Design review of a minibinder against DinB

The starting design was a 78-residue, three-helix minibinder modelled against the damage-inducible protein DinB, where it lay mostly across loops.

Target sequence: MTTTSDSGAEALREHLAMLARYNLWATRRLLDAVDAVPEADYRRDLGLYFRSIHGTLNHLLVAEHRLWSARFNDGTTPPMRLDEELESDRARLRQRLLDGAEAWLPLIAGWPAARFGGRLDYLRLAGGTVSLPFAATLAHVFNHATHHRGQISAALTTLGRPAPELDLVYLLQAEAVR

Starting design: SEYDALEREFVRELQAIAERARRSGSRDLRETVRIGLEQLRRYRAAVEALLRAGTPESLREARQAANRLRMRLRFFLQ

Modelled complex:
């Protein structure tokens, strides 16, 4: 059996908590930039993988706050589409994304240390179980969100709008307080 | 064609899920099949429209539909 020591597990928790703080910080900044986008452009098919800014934000809601939330908390995969429009209202979608991003923080703080050195088990959509390293899989959730925020940032530039400053180092500098 | 190969693979996987749903009585597996059938219908319609019209827009829509079906197929296994 391979498990991470308690000090190693706490280091993983701390690193993932930092990634979760970044995820919230970057989501807020992205959504503030998106707020200025006219409704027609916000919903327009810009050729993105999920077509529009609205579609990509809905995919983040689906993936991060429905799919991965269920896998981490319940070990299940709800029947769903990855391109589902889970929230059609622009203002509610914005708030649900912020609430969901924030919700990772108390989860990470509350999980037993042993989880971070262990594995995540869940049922896949087609049935059958998957077992993956817990910490790496949680890092995937935040990495996936960064990937799609990058797509939206590029869409903003294509629309002739300012792209938000989203480099992780900016958060680290702000937190360093010197 | 690549469209026909993708359709055959998707149908094969969906049939396997449908069989598991029948054996187990699982509501979640039945709903998974229902969603997959709707995506397959949309895919078939987009490919049919491409073959009929042959426009740049119909090609874009067919490629998007294929990407969605590939995404669903991979999602079954994730």
């Amino acid at each position: 059996m391979t498990t991470t020591s308690d000090s190693g597990a706490e280091a993983l928790r701390e690193h993932l908590a930092m990634l979760a703080r970044y995820n919230l910080w970057a989501t807020r900044r992205l959504l503030d930039a998106v707020d200025a986008v006219p409704e027609a452009d916000y919903r327009r098919d810009l050729g993105l993988y999920f077509r529009s800014i609205h579609g990509t934000l809905n995919h983040l809601l689906v993936a991060e706050h429905r799919l991965w939330s269920a896998r981490f908390n319940d070990g299940t995969t709800p029947p769903m589409r990855l391109d589902e429009e889970l929230e059609s209202d622009r203002a509610r979608l914005r708030q649900r994304l912020l609430d969901g991003a924030e919700a990772w923080l108390p989860l990470i703080a509350g999980w037993p240390a042993a989880r971070f050195g262990g594995r995540l088990d869940y049922l896949r959509l087609a049935g059958g179980t998957v077992s993956l390293p817990f910490a790496a899989t949680l890092a995937h959730v935040f990495n996936h969100a960064t990937h799609h925020r990058g797509q939206i940032s590029a869409a903003l530039t294509t629309l002739g709008r300012p792209a938000p400053e989203l480099d992780l180092v900016y958060l680290l500098q702000a937190e360093a307080v010197r | 064609s690549e469209y026909d190969a993708l359709e055959r693979e998707f149908v094969r996987e969906l049939q396997a899920i449908a069989e598991r749903a029948r054996r187990s009585g699982s509501r979640d597996l039945r709903e998974t099949v229902r969603i997959g059938l709707e995506q397959l219908r949309r895919y078939r319609a987009a490919v049919e429209a491409l073959l009929r019209a042959g426009t740049p827009e119909s090609l874009r829509e067919a490629r998007q539909a294929a990407n969605r079906l590939r995404m669903r197929l991979r999602f079954f296994l994730q």

All structures and outcomes described here came from computation, and none from experiment.

The binder's third helix supplied most of the interface. Its Met71 rested against target Tyr49, Phe50, Leu82 and Asp83, its Phe75 sat in a largely nonpolar patch, and its Phe76 made a backbone hydrogen bond with target Ala126. The second helix ran along target Pro79 to Arg81, and the first reached target Ala126. This design was the first template, meaning the best design so far, on which each variant was built.

The first replacement was Gln64Tyr, at a third-helix glutamine that lay against target Arg51. The variant outperformed the start in silico and became the template. Tyrosine kept the same partner, and its ring probably offered a broader face for the arginine's flat guanidinium group. Nearby, binder Arg68 gained contact with target Tyr49 and moved away from the like charge of Arg51, though it lost its salt bridge to target Asp83.

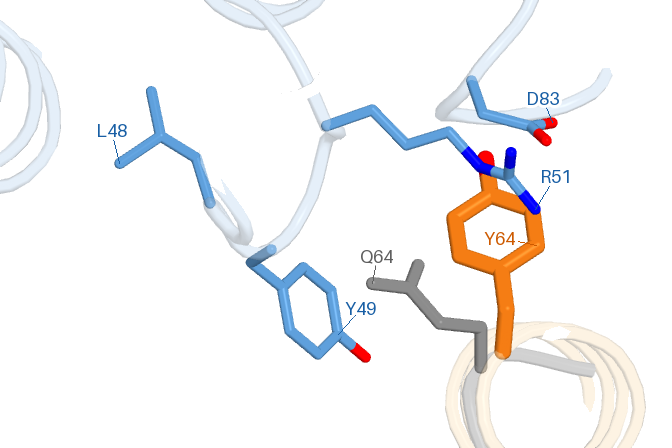
Gln64Tyr is shown with the old side chain in gray, the new one in orange, and target Tyr49, Arg51 and Asp83 in blue. These views use one predicted model apiece and draw its polar contacts as dashes; the discussion ignores those that don't recur across predictions.

Tyr64Arg and Phe75Tyr were tried together, changing the ring beside target Arg51 and the ring touching target Leu67, Thr77, Leu82 and Leu125. The pair scored far below the template. The binder could not be placed reliably, so there were no contacts to interpret, and neither replacement could be singled out.

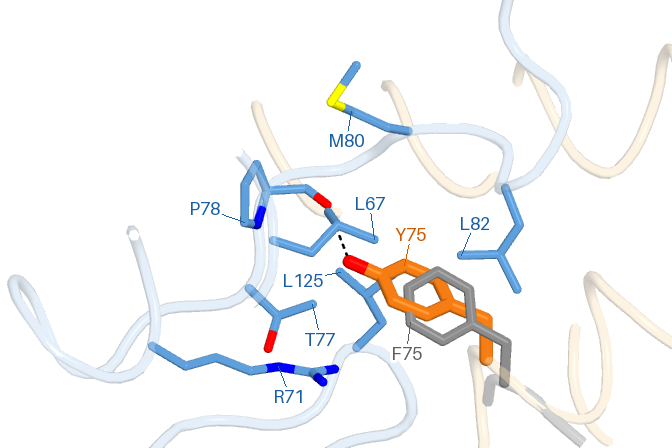
Phe75Tyr is shown with target Leu67, Thr77, Leu82 and Leu125.

Ile35Thr altered a second-helix residue that leaned on target Arg81. It was predicted to be harmful. Threonine made no lasting contact, and binder Gln39 also lost touch with that arginine. A shorter, more polar side chain was probably less able to cover this loop.

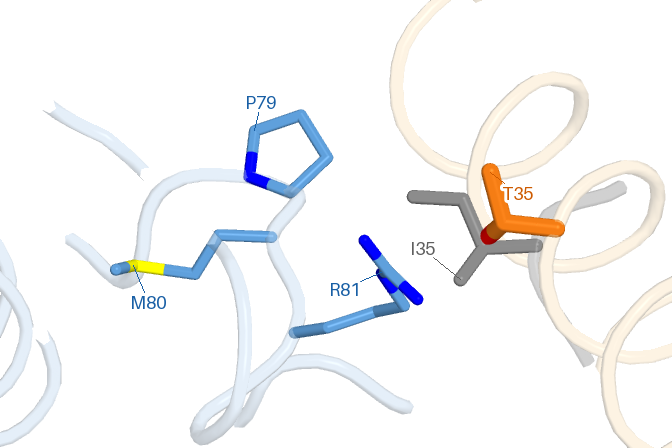
Ile35Thr is shown beside target Pro79, Met80 and Arg81.

Arg72Asn replaced a third-helix arginine that hydrogen-bonded to the backbone of target Met80. This variant was predicted to bind better and was carried forward. Asparagine settled against target Arg81 and hydrogen-bonded to target Asp83 and the Leu82 backbone, while binder Ile35 and Phe75 both gained contact with Met80. A compact amide that can both donate and accept hydrogen bonds seemed to fit the loop more closely than the long arginine had.

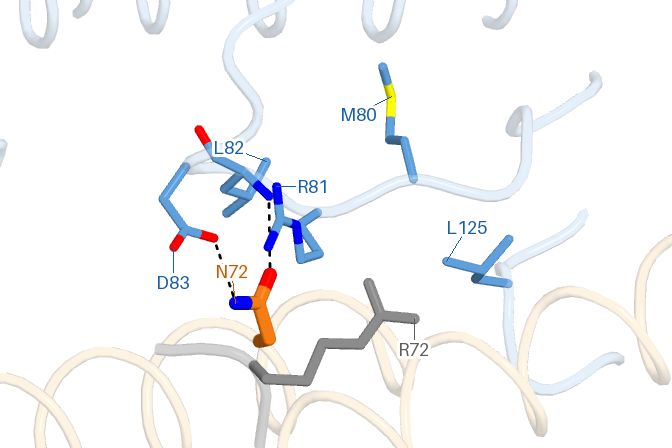
Arg72Asn is shown with target Met80, Arg81, Leu82 and Asp83.

Gln39Asn shortened a side chain touching target Arg81, and in the same variant Glu61Arg reversed a charge that had paired with target Arg51. The combination underperformed in silico. Asn39 only grazed its partner, and Arg61 found no stable one. Either the shorter reach or the lost salt bridge could have been responsible.

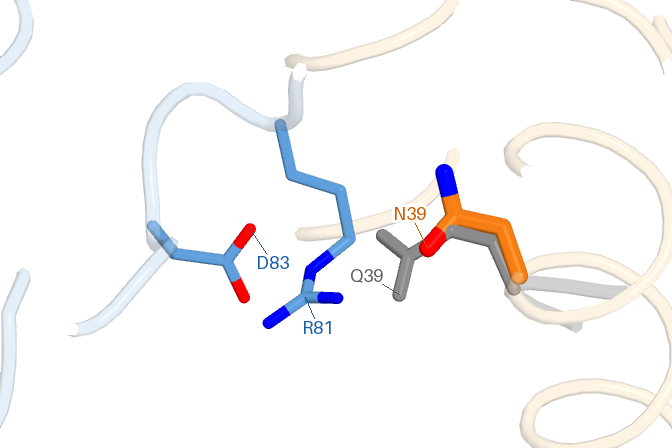
Gln39Asn is shown near target Arg81 and Asp83.

Glu61Trp changed only the glutamate of that salt bridge to target Arg51. Predicted binding was far worse. Tryptophan did not engage the target steadily, and binder Ile35, Tyr64 and Met71 lost contact with target Arg81, Arg51 and Phe50, respectively, although binder Gln78 gained a hydrogen bond to target Arg71. Such scattered changes suggested that exchanging the charge for a bulky ring had shifted the whole binder.

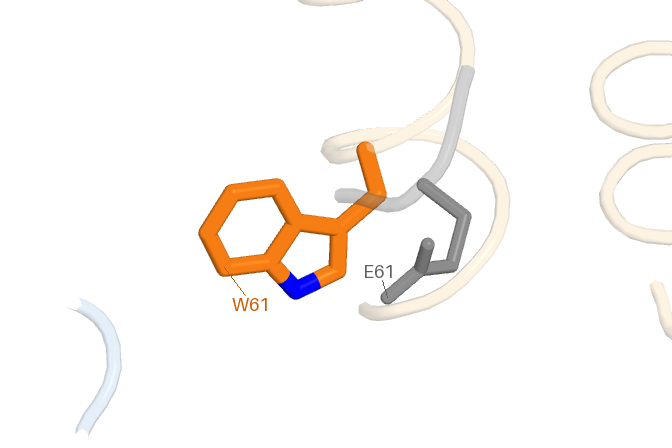
Glu61Trp is shown with the old binder laid onto the new pose and no target residue close enough to draw.

Phe75Tyr was then tried alone, adding a hydroxyl to the ring that sat among target Leu67, Thr77, Met80, Leu82 and Leu125. It scored about level with the template, which was retained. Tyrosine kept those neighbours and hydrogen-bonded to the backbone of target Pro78, while binder Tyr64 gained a hydrogen bond to target Arg51. The new bonds may only have repaid the cost of taking polar groups out of water.

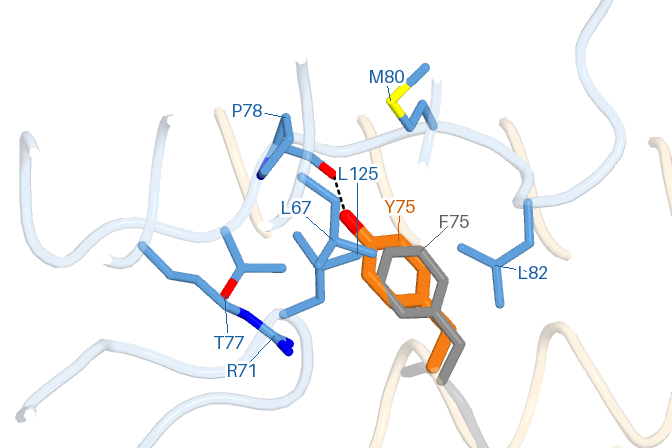
Phe75Tyr is shown among target Leu67, Thr77, Pro78, Met80, Leu82 and Leu125.

Ile35Ala trimmed a side chain that by now spanned target Pro79, Met80 and Arg81. The variant underperformed by a wide margin in silico. Alanine hardly reached Arg81, and binder Met71 lost contact with target Tyr49. Taken with the threonine result, this pointed to a need for nonpolar bulk at position 35.

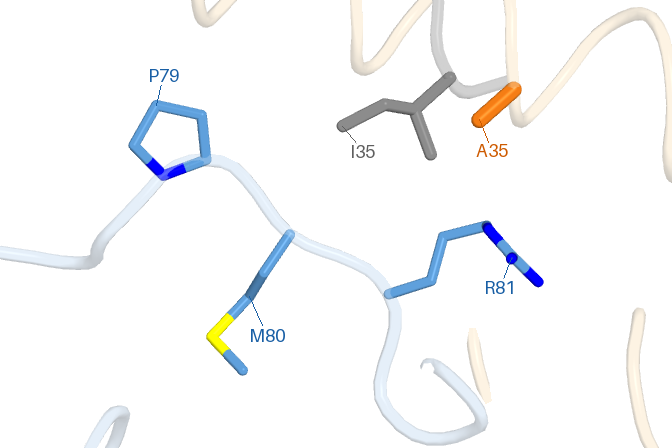
Ile35Ala is shown with target Pro79, Met80 and Arg81.

Met71Tyr put a ring in place of the methionine lying against target Tyr49, Phe50, Leu82 and Asp83. It scored below the template. Tyrosine reached target His59 but gave up Asp83, and binder Thr32 parted from target Leu125. Flexible methionine probably followed the shape of this site better than a rigid ring could.

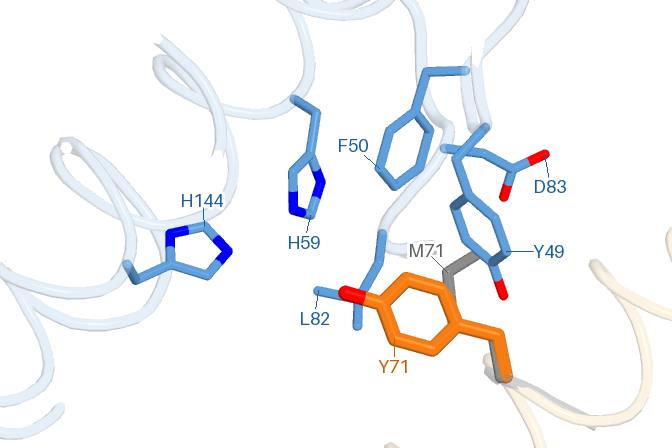
Met71Tyr is shown with target Tyr49, Phe50, His59, Leu82 and Asp83.

Tyr64Arg, this time alone, removed the ring resting on target Arg51. The replacement was predicted to be harmful. Arginine formed a salt bridge with target Asp45 but brought a positive charge up against Arg51, and binder Asn72 lost its links to target Arg81 and Asp83. Repulsion and those losses probably outweighed the new pairing. Neither this replacement nor Phe75Tyr alone had fallen as far as the two together.

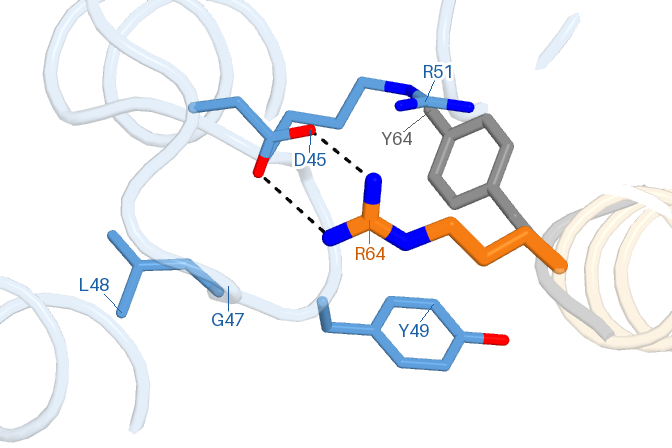
Tyr64Arg is shown near target Asp45, Tyr49 and Arg51.

On the first helix, Arg20Tyr replaced a hydrogen-bond donor to the backbone of target Ala126. It was predicted to be harmless but brought no clear gain and was not kept. Tyrosine lay against target Gly127 instead, apparently an even trade.

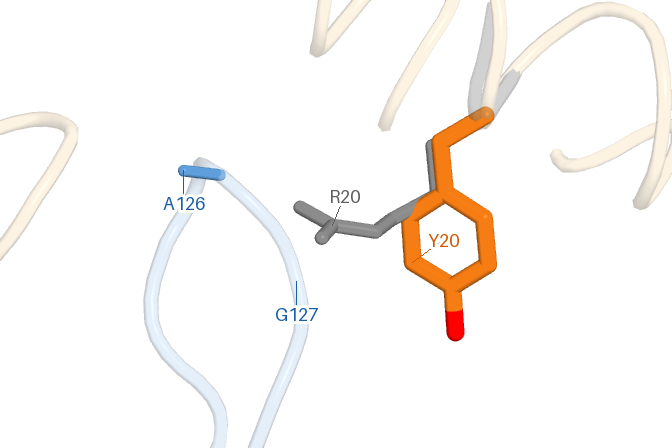
Arg20Tyr is shown beside target Ala126 and Gly127.

Leu29Gln and Phe76Leu came together. Binder Leu29, on the second helix, had touched target Ala126, while Phe76 had rested on target Leu125 and shared a backbone hydrogen bond with Ala126. The variant scored above the template and took its place. Gln29 had no persistent contact, and Leu76 preserved both interactions of the phenylalanine. The contacts did not explain the gain, and neither replacement could take sole credit.

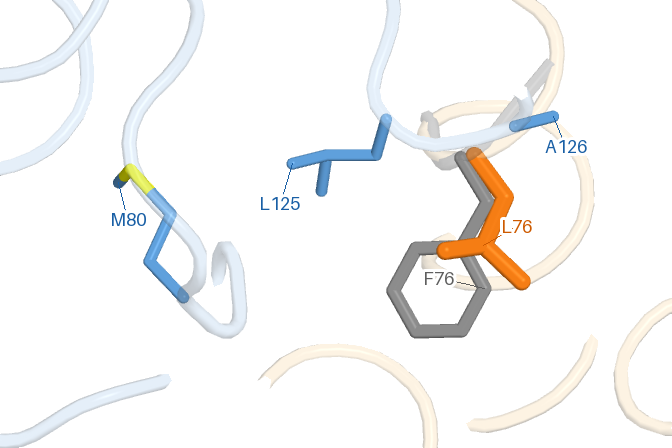
Phe76Leu is shown with target Met80, Leu125 and Ala126.

Phe75Leu placed a smaller nonpolar side chain where the ring had met target Leu67, Thr77, Met80, Leu82 and Leu125. Predicted binding was essentially unchanged, and the template stayed. Leucine kept every partner except Thr77, suggesting that the patch did not require an aromatic ring.

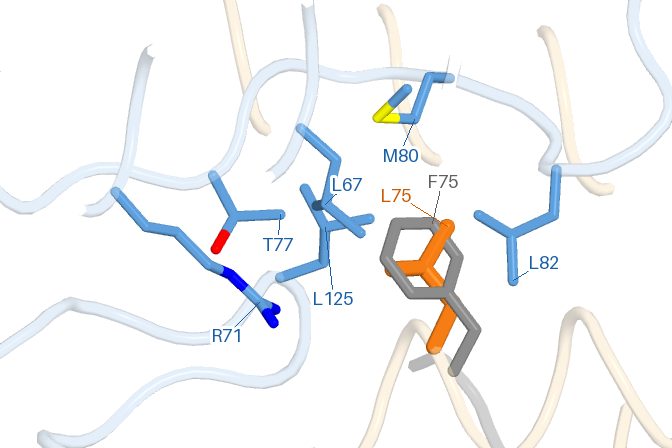
Phe75Leu is shown among target Leu67, Thr77, Met80, Leu82 and Leu125.

Gln29Leu restored leucine where glutamine had lacked a steady partner, while Phe75Ala cut the ring in that same patch down to a methyl group. The pair performed about as well as the template in silico and was not adopted. Leu29 brushed target Leu125, Ala126 and Gly127, and Ala75 touched only target Leu82. Phe75 may have mattered less than its broad contact implied, though the restored leucine could have masked a loss.

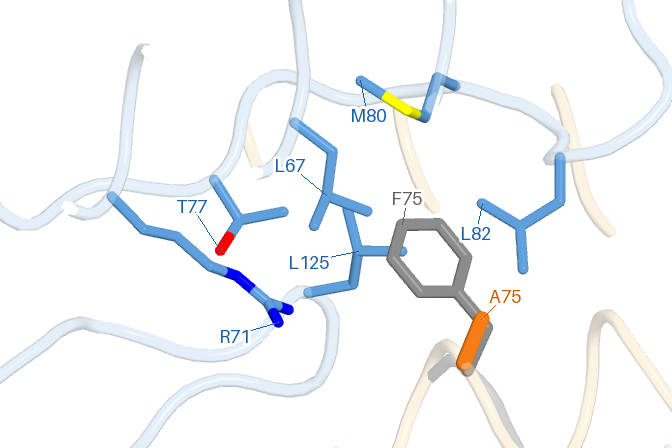
Phe75Ala is shown with target Leu67, Thr77, Met80, Leu82 and Leu125.

Phe75Leu, again replacing the ring in the nonpolar patch, was combined with Leu77Phe, at a binder residue whose backbone hydrogen-bonded to target Arg124. The two were predicted to be harmless but no real help, so the template stood. Leu75 touched target Leu67, Leu82 and Leu125, and Phe77 exchanged the hydrogen bond for contact with target Ala126. The new packing may have balanced what was lost.

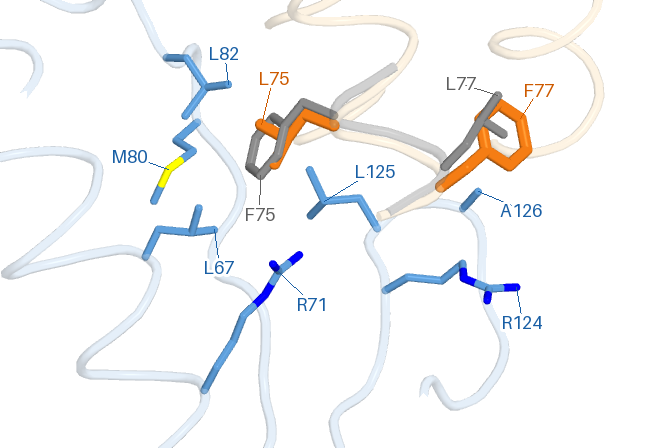
Phe75Leu and Leu77Phe are shown with target Leu67, Leu82, Arg124, Leu125 and Ala126.

The best design overall carried Leu29Gln, Gln64Tyr, Arg72Asn and Phe76Leu. It was predicted to bind far better than the start, and its interface was modelled with confidence.

Final design: SEYDALEREFVRELQAIAERARRSGSRDQRETVRIGLEQLRRYRAAVEALLRAGTPESLREARYAANRLRMNLRFLLQ

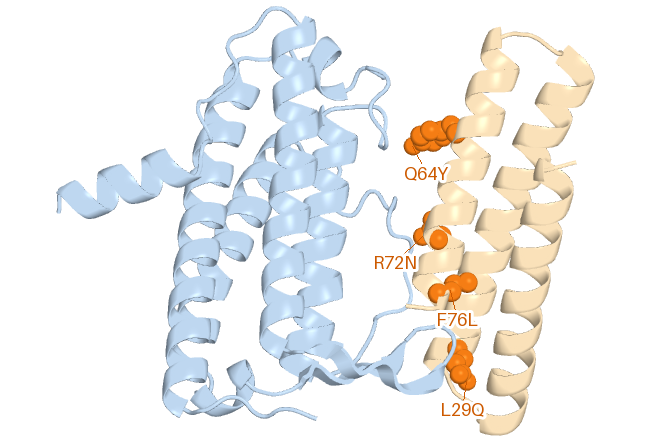
The final complex is shown with the target in pale blue, the binder in pale orange, and the side chains that differ from the start as orange spheres.

The predictions favored a binder that fitted closely to the target loops around Arg51 and from Pro79 to Asp83. At the first, they preferred tyrosine at binder position 64 and, apparently, a negative charge at 61. At the second, they preferred a bulky nonpolar residue such as isoleucine at 35 and a short hydrogen-bonding amide at 72, with a flexible methionine at 71 spanning both loops. Glutamine at 29 and leucine at 76 were favored as a pair, with the backbone bond to target Ala126 intact. Binder position 75 tolerated leucine or tyrosine, and position 20 tolerated tyrosine. The predictions argued against shrinking Ile35, putting tyrosine at 71, giving up Glu61, or placing a positive charge beside target Arg51.